Target, an XkdX family protein from Bacillales: MESDYPVFNASQMLRFVHQDAYLKWIYADLLKKGHDSETALEVLFNGNVLEDSAMTDEYELYAKKGDKH

Starting nanobody, numbered sequentially along the chain: QVQLQESGGGLVQAGGSLRLSCAASGSLGRSWATGWYRQAPGKQRELVAVILGGFTPYADSVKGRFTISRDNAKNTVYLQMDSLRPEDTAVYYCNAGRALREELQYWGQGTQVTVSS

In silico complex, binder last:
Amino acid sequence: MESDYPVFNASQMLRFVHQDAYLKWIYADLLKKGHDSETALEVLFNGNVLEDSAMTDEYELYAKKGDKH
Amino acid sequence: QVQLQESGGGLVQAGGSLRLSCAASGSLGRSWATGWYRQAPGKQRELVAVILGGFTPYADSVKGRFTISRDNAKNTVYLQMDSLRPEDTAVYYCNAGRALREELQYWGQGTQVTVSS
Repeated sequence: MESDYPVFNASQMLRFVHQDAYLKWIYADLLKKGHDSETALEVLFNGNVLEDSAMTDEYELYAKKGDKH
Repeated sequence: QVQLQESGGGLVQAGGSLRLSCAASGSLGRSWATGWYRQAPGKQRELVAVILGGFTPYADSVKGRFTISRDNAKNTVYLQMDSLRPEDTAVYYCNAGRALREELQYWGQGTQVTVSS
């Protein structure tokens, strides 16, 4: 049950965001509003990945073994 | 397959308002972004506003004057345009795209907005 939630990773989320024109545009807008990169990525993760199982599945495709902190 | 139909365009005086609608024939889930583009004569088409999840970014040229919103029950996205200027004159296009699936993008036929001085 707890394993159904994806884990936020900034590098993984950055790769995820760069695959879509709309997500890239929203990310750029968050940076213009003064958020640093990691904060912007976490906001998008929380709002788009955690709340949508299809997005979670797509997000998981961008995990890499080297992505641990 | 999703079909998009824009409505609400027309001729309006500067300073006036219009509300554009984009009705989708199929269900659009949370992973679908819906956006408004516009194209003025002799210019490249530009992205004006997007709604995806809780995020509603705007182009700088319309920020504070335009508001994008969604009615999930009607499967419709709106663009409320206030304080219109002659430079807002363009054909406005609705686009719906599935995130990470660039091949799943659908366009409306466009609606003309003309702002006279």

All structures and binding changes described here are computed predictions, not laboratory measurements.

## Step 1: Gly97

What happens when the nanobody's CDR3 takes the mutation Gly97 to Arg?

Prediction: The mutation is predicted to improve binding. The starting nanobody cannot be placed reliably on the target, but Arg97 forms a salt bridge with target Asp20 and lies against target Tyr22. A long, positively charged side chain may supply an anchor that glycine cannot. This variant becomes the working design.

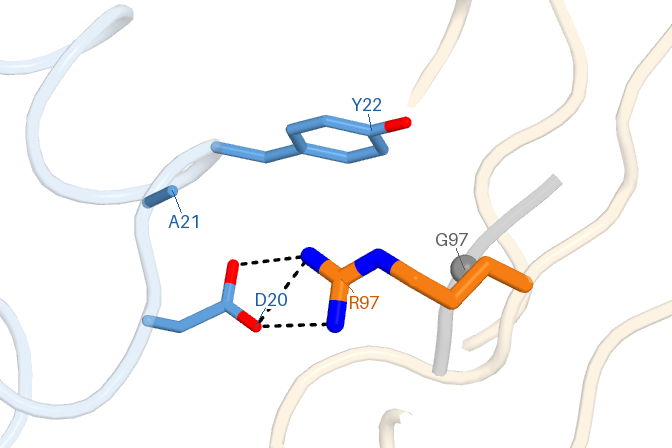
Gly97 to Arg, with the old residue in gray, the new side chain in orange and target Asp20, Ala21 and Tyr22 in blue. The close-ups each come from a single predicted structure, whose polar contacts are dashed; some don't hold up in repeat predictions, and the text doesn't count them.

## Step 2: Arg97 and Arg101

How does the design fare with Arg97 to Gln and Arg101 to Ser, both in CDR3?

Prediction: The pair is predicted to impair binding and is dropped. Gln97 still meets target Tyr22 but loses the salt bridge to Asp20, and new contacts elsewhere with target Tyr22 and Asp29 do not compensate. Neither residue at 101 touches the target consistently, so the lost bridge is the likelier cause, though the mutations are not tested separately.

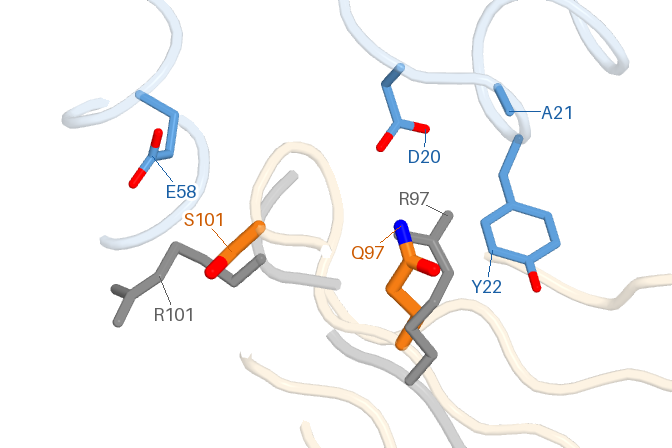
Arg97 to Gln and Arg101 to Ser, with target Asp20, Ala21, Tyr22 and Glu58.

## Step 3: Phe55

What does Phe55 to Leu do in CDR2?

Prediction: It is predicted to destabilize the complex, so Phe55 stays. The aromatic ring covers a hydrophobic patch of target Ile26, Val43 and Leu44, whereas leucine reaches only the first two. The smaller side chain probably buries less of the patch.

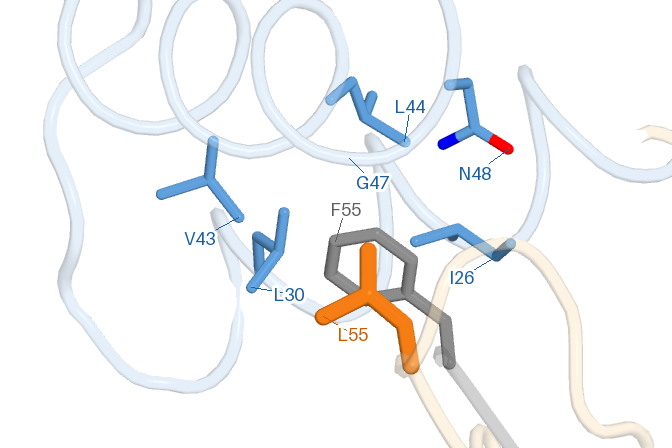
Phe55 to Leu among target residues including Ile26, Val43 and Leu44.

## Step 4: Pro57

How does the complex respond to Pro57 to Leu in CDR2?

Prediction: Binding is predicted to stay about the same. Proline rests on target Trp25 and Ile26, and leucine adds Tyr22. Meanwhile, binder Leu47 and Val50 lose contact with target Tyr22 and Trp25 respectively, and binder Lys63 loses its salt bridge to target Asp29. Gains and losses may cancel. The working design keeps Pro57.

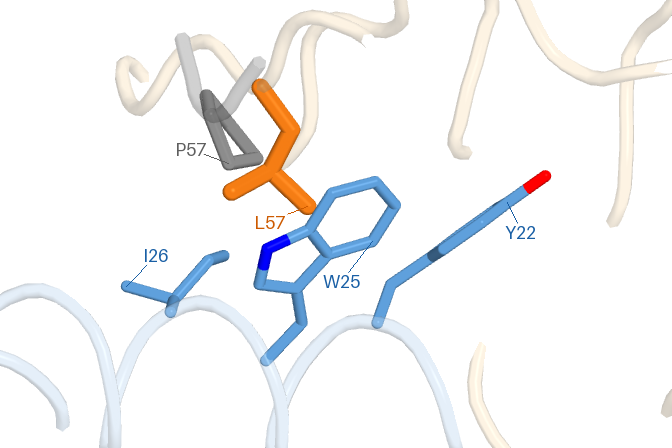
Pro57 to Leu beside target Tyr22, Trp25 and Ile26.

## Step 5: Arg97

What follows from Arg97 to Leu in CDR3?

Prediction: This mutation is predicted to impair binding severely and is discarded. Leucine is nonpolar and cannot replace arginine's salt bridge with target Asp20. The nanobody no longer has a dependable position on the target, which fits the idea that Arg97 anchors it.

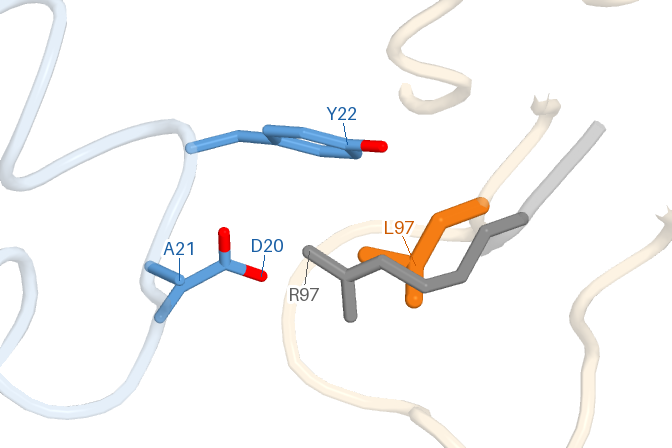
Arg97 to Leu, with target Asp20, Ala21 and Tyr22.

## Step 6: Gly53 and Arg98

What if Gly53 to Leu in CDR2 is combined with Arg98 to Val in CDR3?

Prediction: Together they are predicted to destabilize the complex greatly, and neither is kept. Gly53 only grazes target Gly47 and Asn48, as Arg98 does target Ala54 and Glu58, and the variant cannot be positioned with confidence. Such light contacts do not explain the loss. Crowding at 53 and the removal of a positive charge near Glu58 are both possible causes.

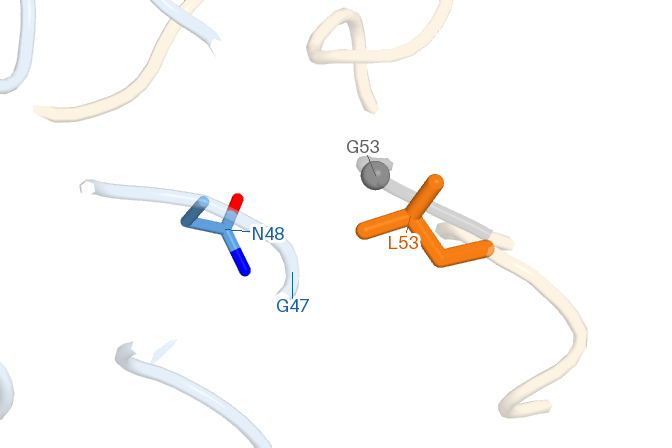
Gly53 to Leu, with target Gly47 and Asn48.

## Step 7: Ala59 and Ala99

What is the effect of Ala59 to Ile in CDR2 together with Ala99 to Arg in CDR3?

Prediction: The combination is predicted to impair binding sharply, so both alanines remain. Ala59 lightly brushes target Trp25 and Ala99 sits against target Met55, but no reliable arrangement emerges after the change. A large, charged arginine may fit poorly beside the methionine, although the isoleucine could also be responsible.

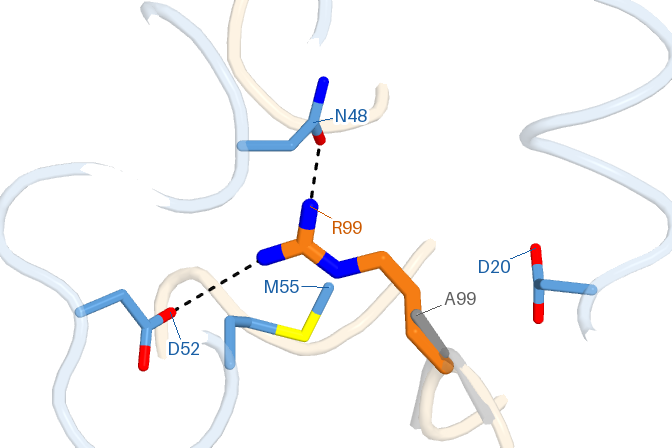
Ala99 to Arg, with target Asp20, Asn48, Asp52 and Met55.

## Step 8: Gly53

What comes of Gly53 to Ala in CDR2?

Prediction: The complex is predicted to be about as stable as before, and Gly53 is retained. Like glycine, alanine only skims target Gly47 and Asn48, so a methyl group seems to be tolerated without adding anything useful. Binder Arg30 stops packing against target Glu51, at no evident cost.

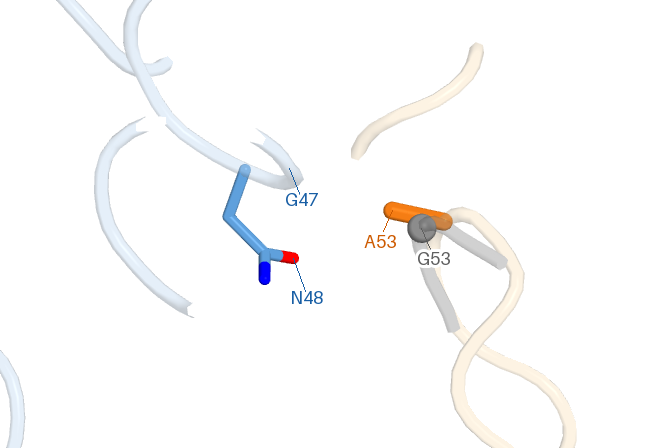
Gly53 to Ala next to target Gly47 and Asn48.

## Step 9: Ala33

How does Ala33 to Val in CDR1 affect binding?

Prediction: Valine is predicted to impair binding and is not adopted. Alanine's methyl group lies against target Tyr22, whereas the valine variant has no trustworthy placement. The space beside the tyrosine ring may be too tight for a branched side chain.

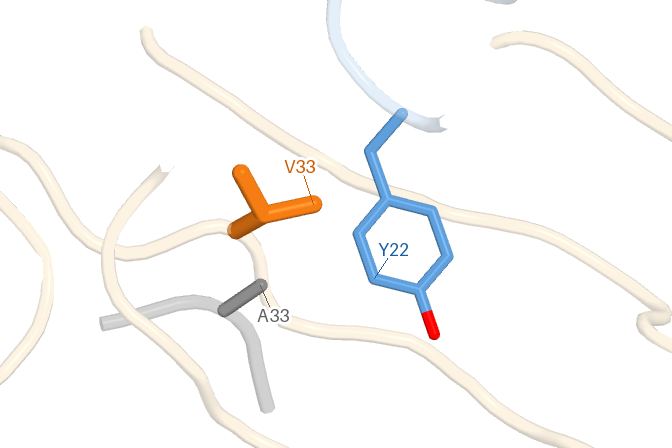
Ala33 to Val, with target Tyr22.

## Step 10: Leu100

What does Leu100 to Ile do in CDR3?

Prediction: It is predicted to leave binding essentially unchanged. Leucine packs against target Phe16, Gln19, Asp20 and Glu58. Isoleucine keeps only the Phe16 packing, along with the backbone hydrogen bond to Asp20. A hydrophobic side chain of this size against Phe16 may be enough. Leu100 stays in the working design.

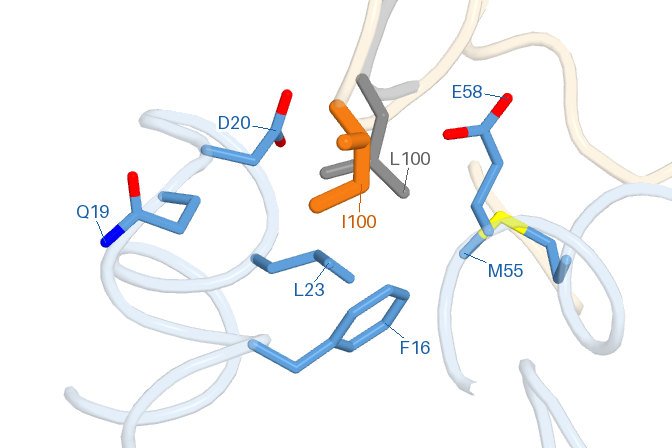
Leu100 to Ile among target residues including Phe16, Gln19, Asp20 and Glu58.

## Step 11: Pro57

What happens with Pro57 to Gly in CDR2?

Prediction: The mutation is predicted to destabilize the complex and is set aside. Proline's ring presses on target Trp25 and Ile26, while glycine makes only glancing contact with them and with Asp29. Binder Val50, Ala59 and Asn95 gain contacts, but lost packing and a more flexible backbone probably outweigh these.

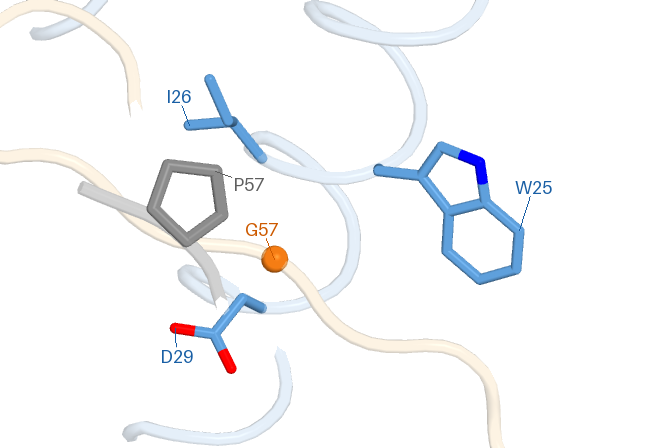
Pro57 to Gly beside target Trp25, Ile26 and Asp29.

## Step 12: Arg30 and Ala99

How does the design fare with Arg30 to Asn in CDR1 and Ala99 to Val in CDR3?

Prediction: The pair is predicted to improve binding, and both mutations enter the working design. Arg30's salt bridge to target Glu51 and hydrogen bond to the Gly47 backbone give way to Asn30's packing and backbone hydrogen bond with target Asp52. Val99 keeps alanine's contact with target Met55 and also reaches Asp20 and Leu23, plausibly filling a partly hydrophobic space. Elsewhere, binder Phe55 gains target Gly47 and binder Leu52 loses target Leu23. Neither mutation can be credited alone.

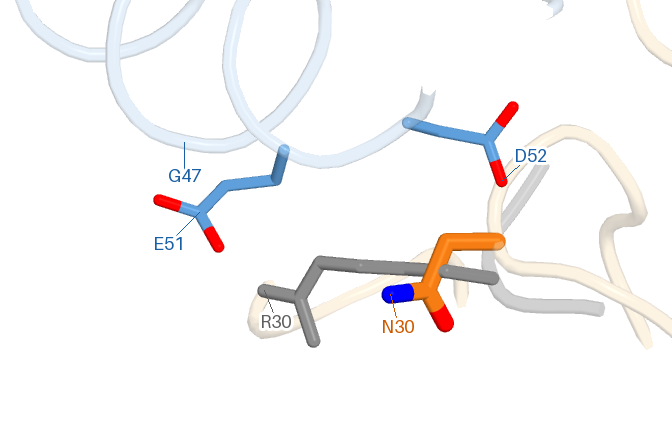
Arg30 to Asn, with target Gly47, Glu51 and Asp52.

## Step 13: Arg97

What is the effect of Arg97 to Tyr in CDR3?

Prediction: Tyrosine is predicted to destabilize the complex strongly, so Arg97 stays. Tyr97 touches target Asp20 and Tyr22 and even donates a hydrogen bond to the aspartate, but the salt bridge is gone. A neutral hydrogen bond appears to be a poor substitute for a charge pair here.

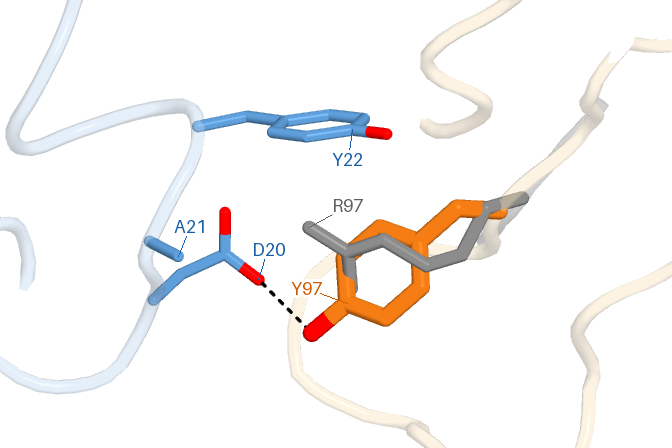
Arg97 to Tyr beside target Asp20, Ala21 and Tyr22.

## Step 14: Asn30 and Arg97

What if Asn30 to Arg in CDR1 accompanies Arg97 to Lys in CDR3?

Prediction: These mutations are predicted to impair binding and are not carried forward. Lys97 preserves the salt bridge to target Asp20 and the contact with Tyr22. Arg30 pairs with target Glu51 again, but binder positions 30 and 31 both lose their backbone hydrogen bonds to target Asp52. That loss may explain the result, though a cost from lysine cannot be excluded.

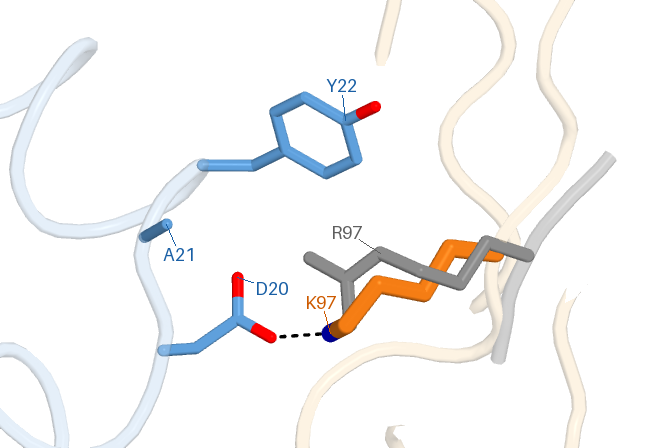
Arg97 to Lys, with target Asp20, Ala21 and Tyr22.

## Step 15: Ser31

How does the complex respond to Ser31 to Leu in CDR1?

Prediction: Leucine is predicted to impair binding greatly, and Ser31 is kept. Serine touches target Met55 and makes a backbone hydrogen bond with Asp52. Leucine lies against both but loses the bond, and neighboring binder Asn30 loses its hold on Asp52 too. The extra bulk probably displaces the loop.

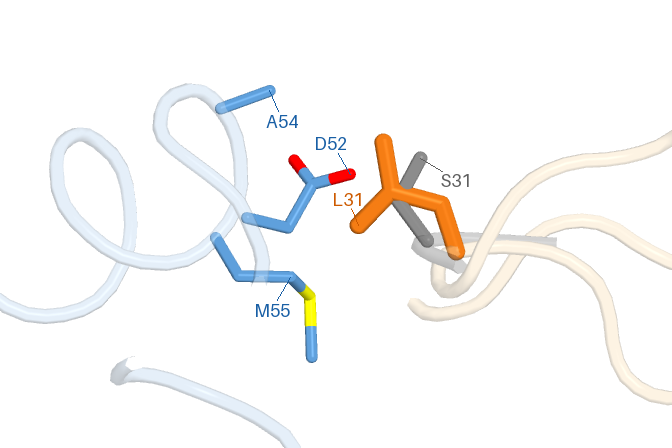
Ser31 to Leu near target Asp52, Ala54 and Met55.

## Step 16: Asn30 and Arg101

What follows from Asn30 to Arg in CDR1 with Arg101 to Lys in CDR3?

Prediction: The combination is predicted to destabilize the complex and is dropped. In the working design Arg101 now forms a salt bridge with target Glu58, which lysine maintains. Position 30 again trades target Asp52 for Glu51. Together with step 14, this suggests that asparagine suits the position better, although neither step isolates it.

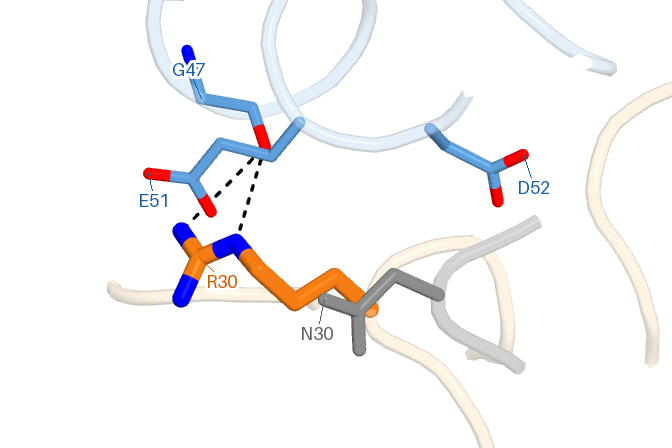
Asn30 to Arg, with target Gly47, Glu51 and Asp52.

## Step 17: Gly54

What does Gly54 to Arg do in CDR2?

Prediction: It is predicted to stabilize the complex, and Arg54 joins the working design. Glycine has no consistent contact with the target, and arginine only brushes target Asn46 and Gly47, so the contacts do not account for the gain. Longer-range attraction to the acidic target is one possibility.

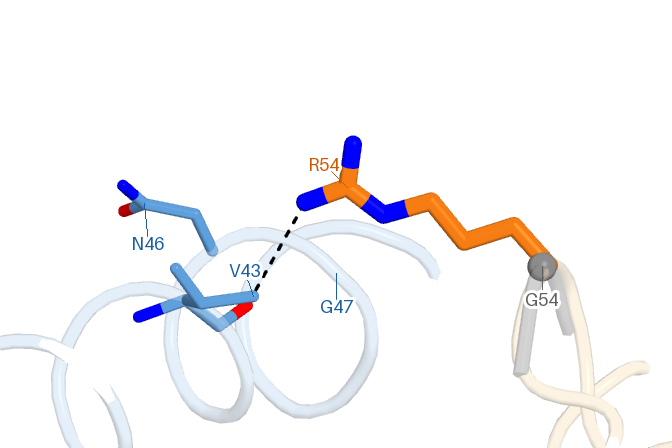
Gly54 to Arg near target Val43, Asn46 and Gly47.

## Step 18: Leu100

What comes of Leu100 to His in CDR3?

Prediction: Histidine is predicted to impair binding severely, so Leu100 remains. His100 keeps contact with target Phe16, Gln19 and Asp20, exchanges Glu58 for Tyr62, and adds hydrogen bonds with Tyr62 and the Phe16 backbone. These contacts offer no clear reason for the drop. Since isoleucine is tolerated, the cost may lie in burying a polar ring at a site that prefers hydrocarbon.

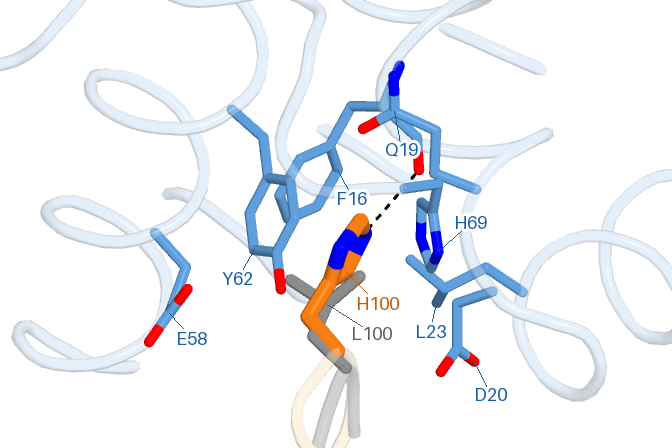
Leu100 to His among target residues including Phe16, Gln19, Asp20, Glu58 and Tyr62.

## The resulting design

The best design carries Arg30 to Asn, Gly54 to Arg, Gly97 to Arg and Ala99 to Val. It is predicted to bind far better than the starting nanobody, with moderate confidence in the modelled interface.

Final sequence: QVQLQESGGGLVQAGGSLRLSCAASGSLGNSWATGWYRQAPGKQRELVAVILGRFTPYADSVKGRFTISRDNAKNTVYLQMDSLRPEDTAVYYCNARRVLREELQYWGQGTQVTVSS

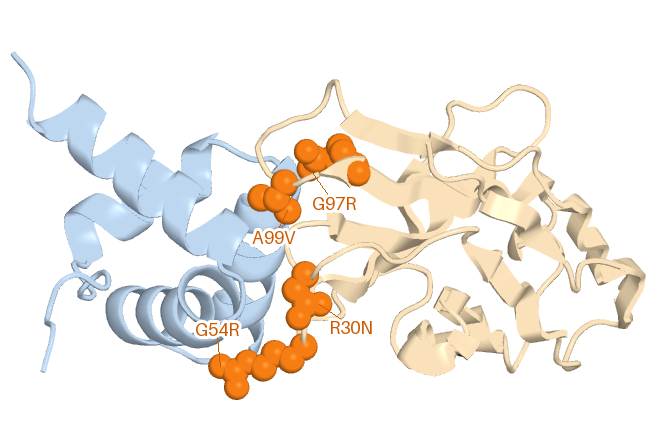
The whole final complex, with the target in pale blue, the nanobody in pale orange and the side chains that differ from the start as orange spheres.

## What does this target want from a binder?

In CDR3, the predictions favor arginine at 97, pairing with target Asp20 and lying against Tyr22. They also favor an aliphatic residue at 100, leucine or isoleucine, against target Phe16. A compact hydrophobic valine at 99 appears to suit target Leu23 and Met55, though it is never tested alone. Binder Arg98 and Arg101 both form salt bridges with target Glu58 in the final model.

In CDR1, the favored residues are modest in size: Asn30 and Ser31, which allow backbone hydrogen bonds with target Asp52, and Ala33 against target Tyr22. In CDR2, the predictions favor an aromatic ring at 55 across target Ile26, Val43 and Leu44, and proline or leucine at 57 on target Trp25 and Ile26. They also prefer arginine to glycine at 54, for unclear reasons. The nanobody's framework adds untested contacts, with Tyr37 and Leu47 at target Tyr22, and Asp60 and Lys63 pairing with target Lys32 and Asp29 respectively.

The predictions argue against a neutral residue at binder position 97, histidine at 100, added bulk at 31 or 33, and smaller side chains at 55 or 57. Leucine at 53 with valine at 98, and isoleucine at 59 with arginine at 99, are also strongly disfavored, although that evidence applies only to each pair as a whole.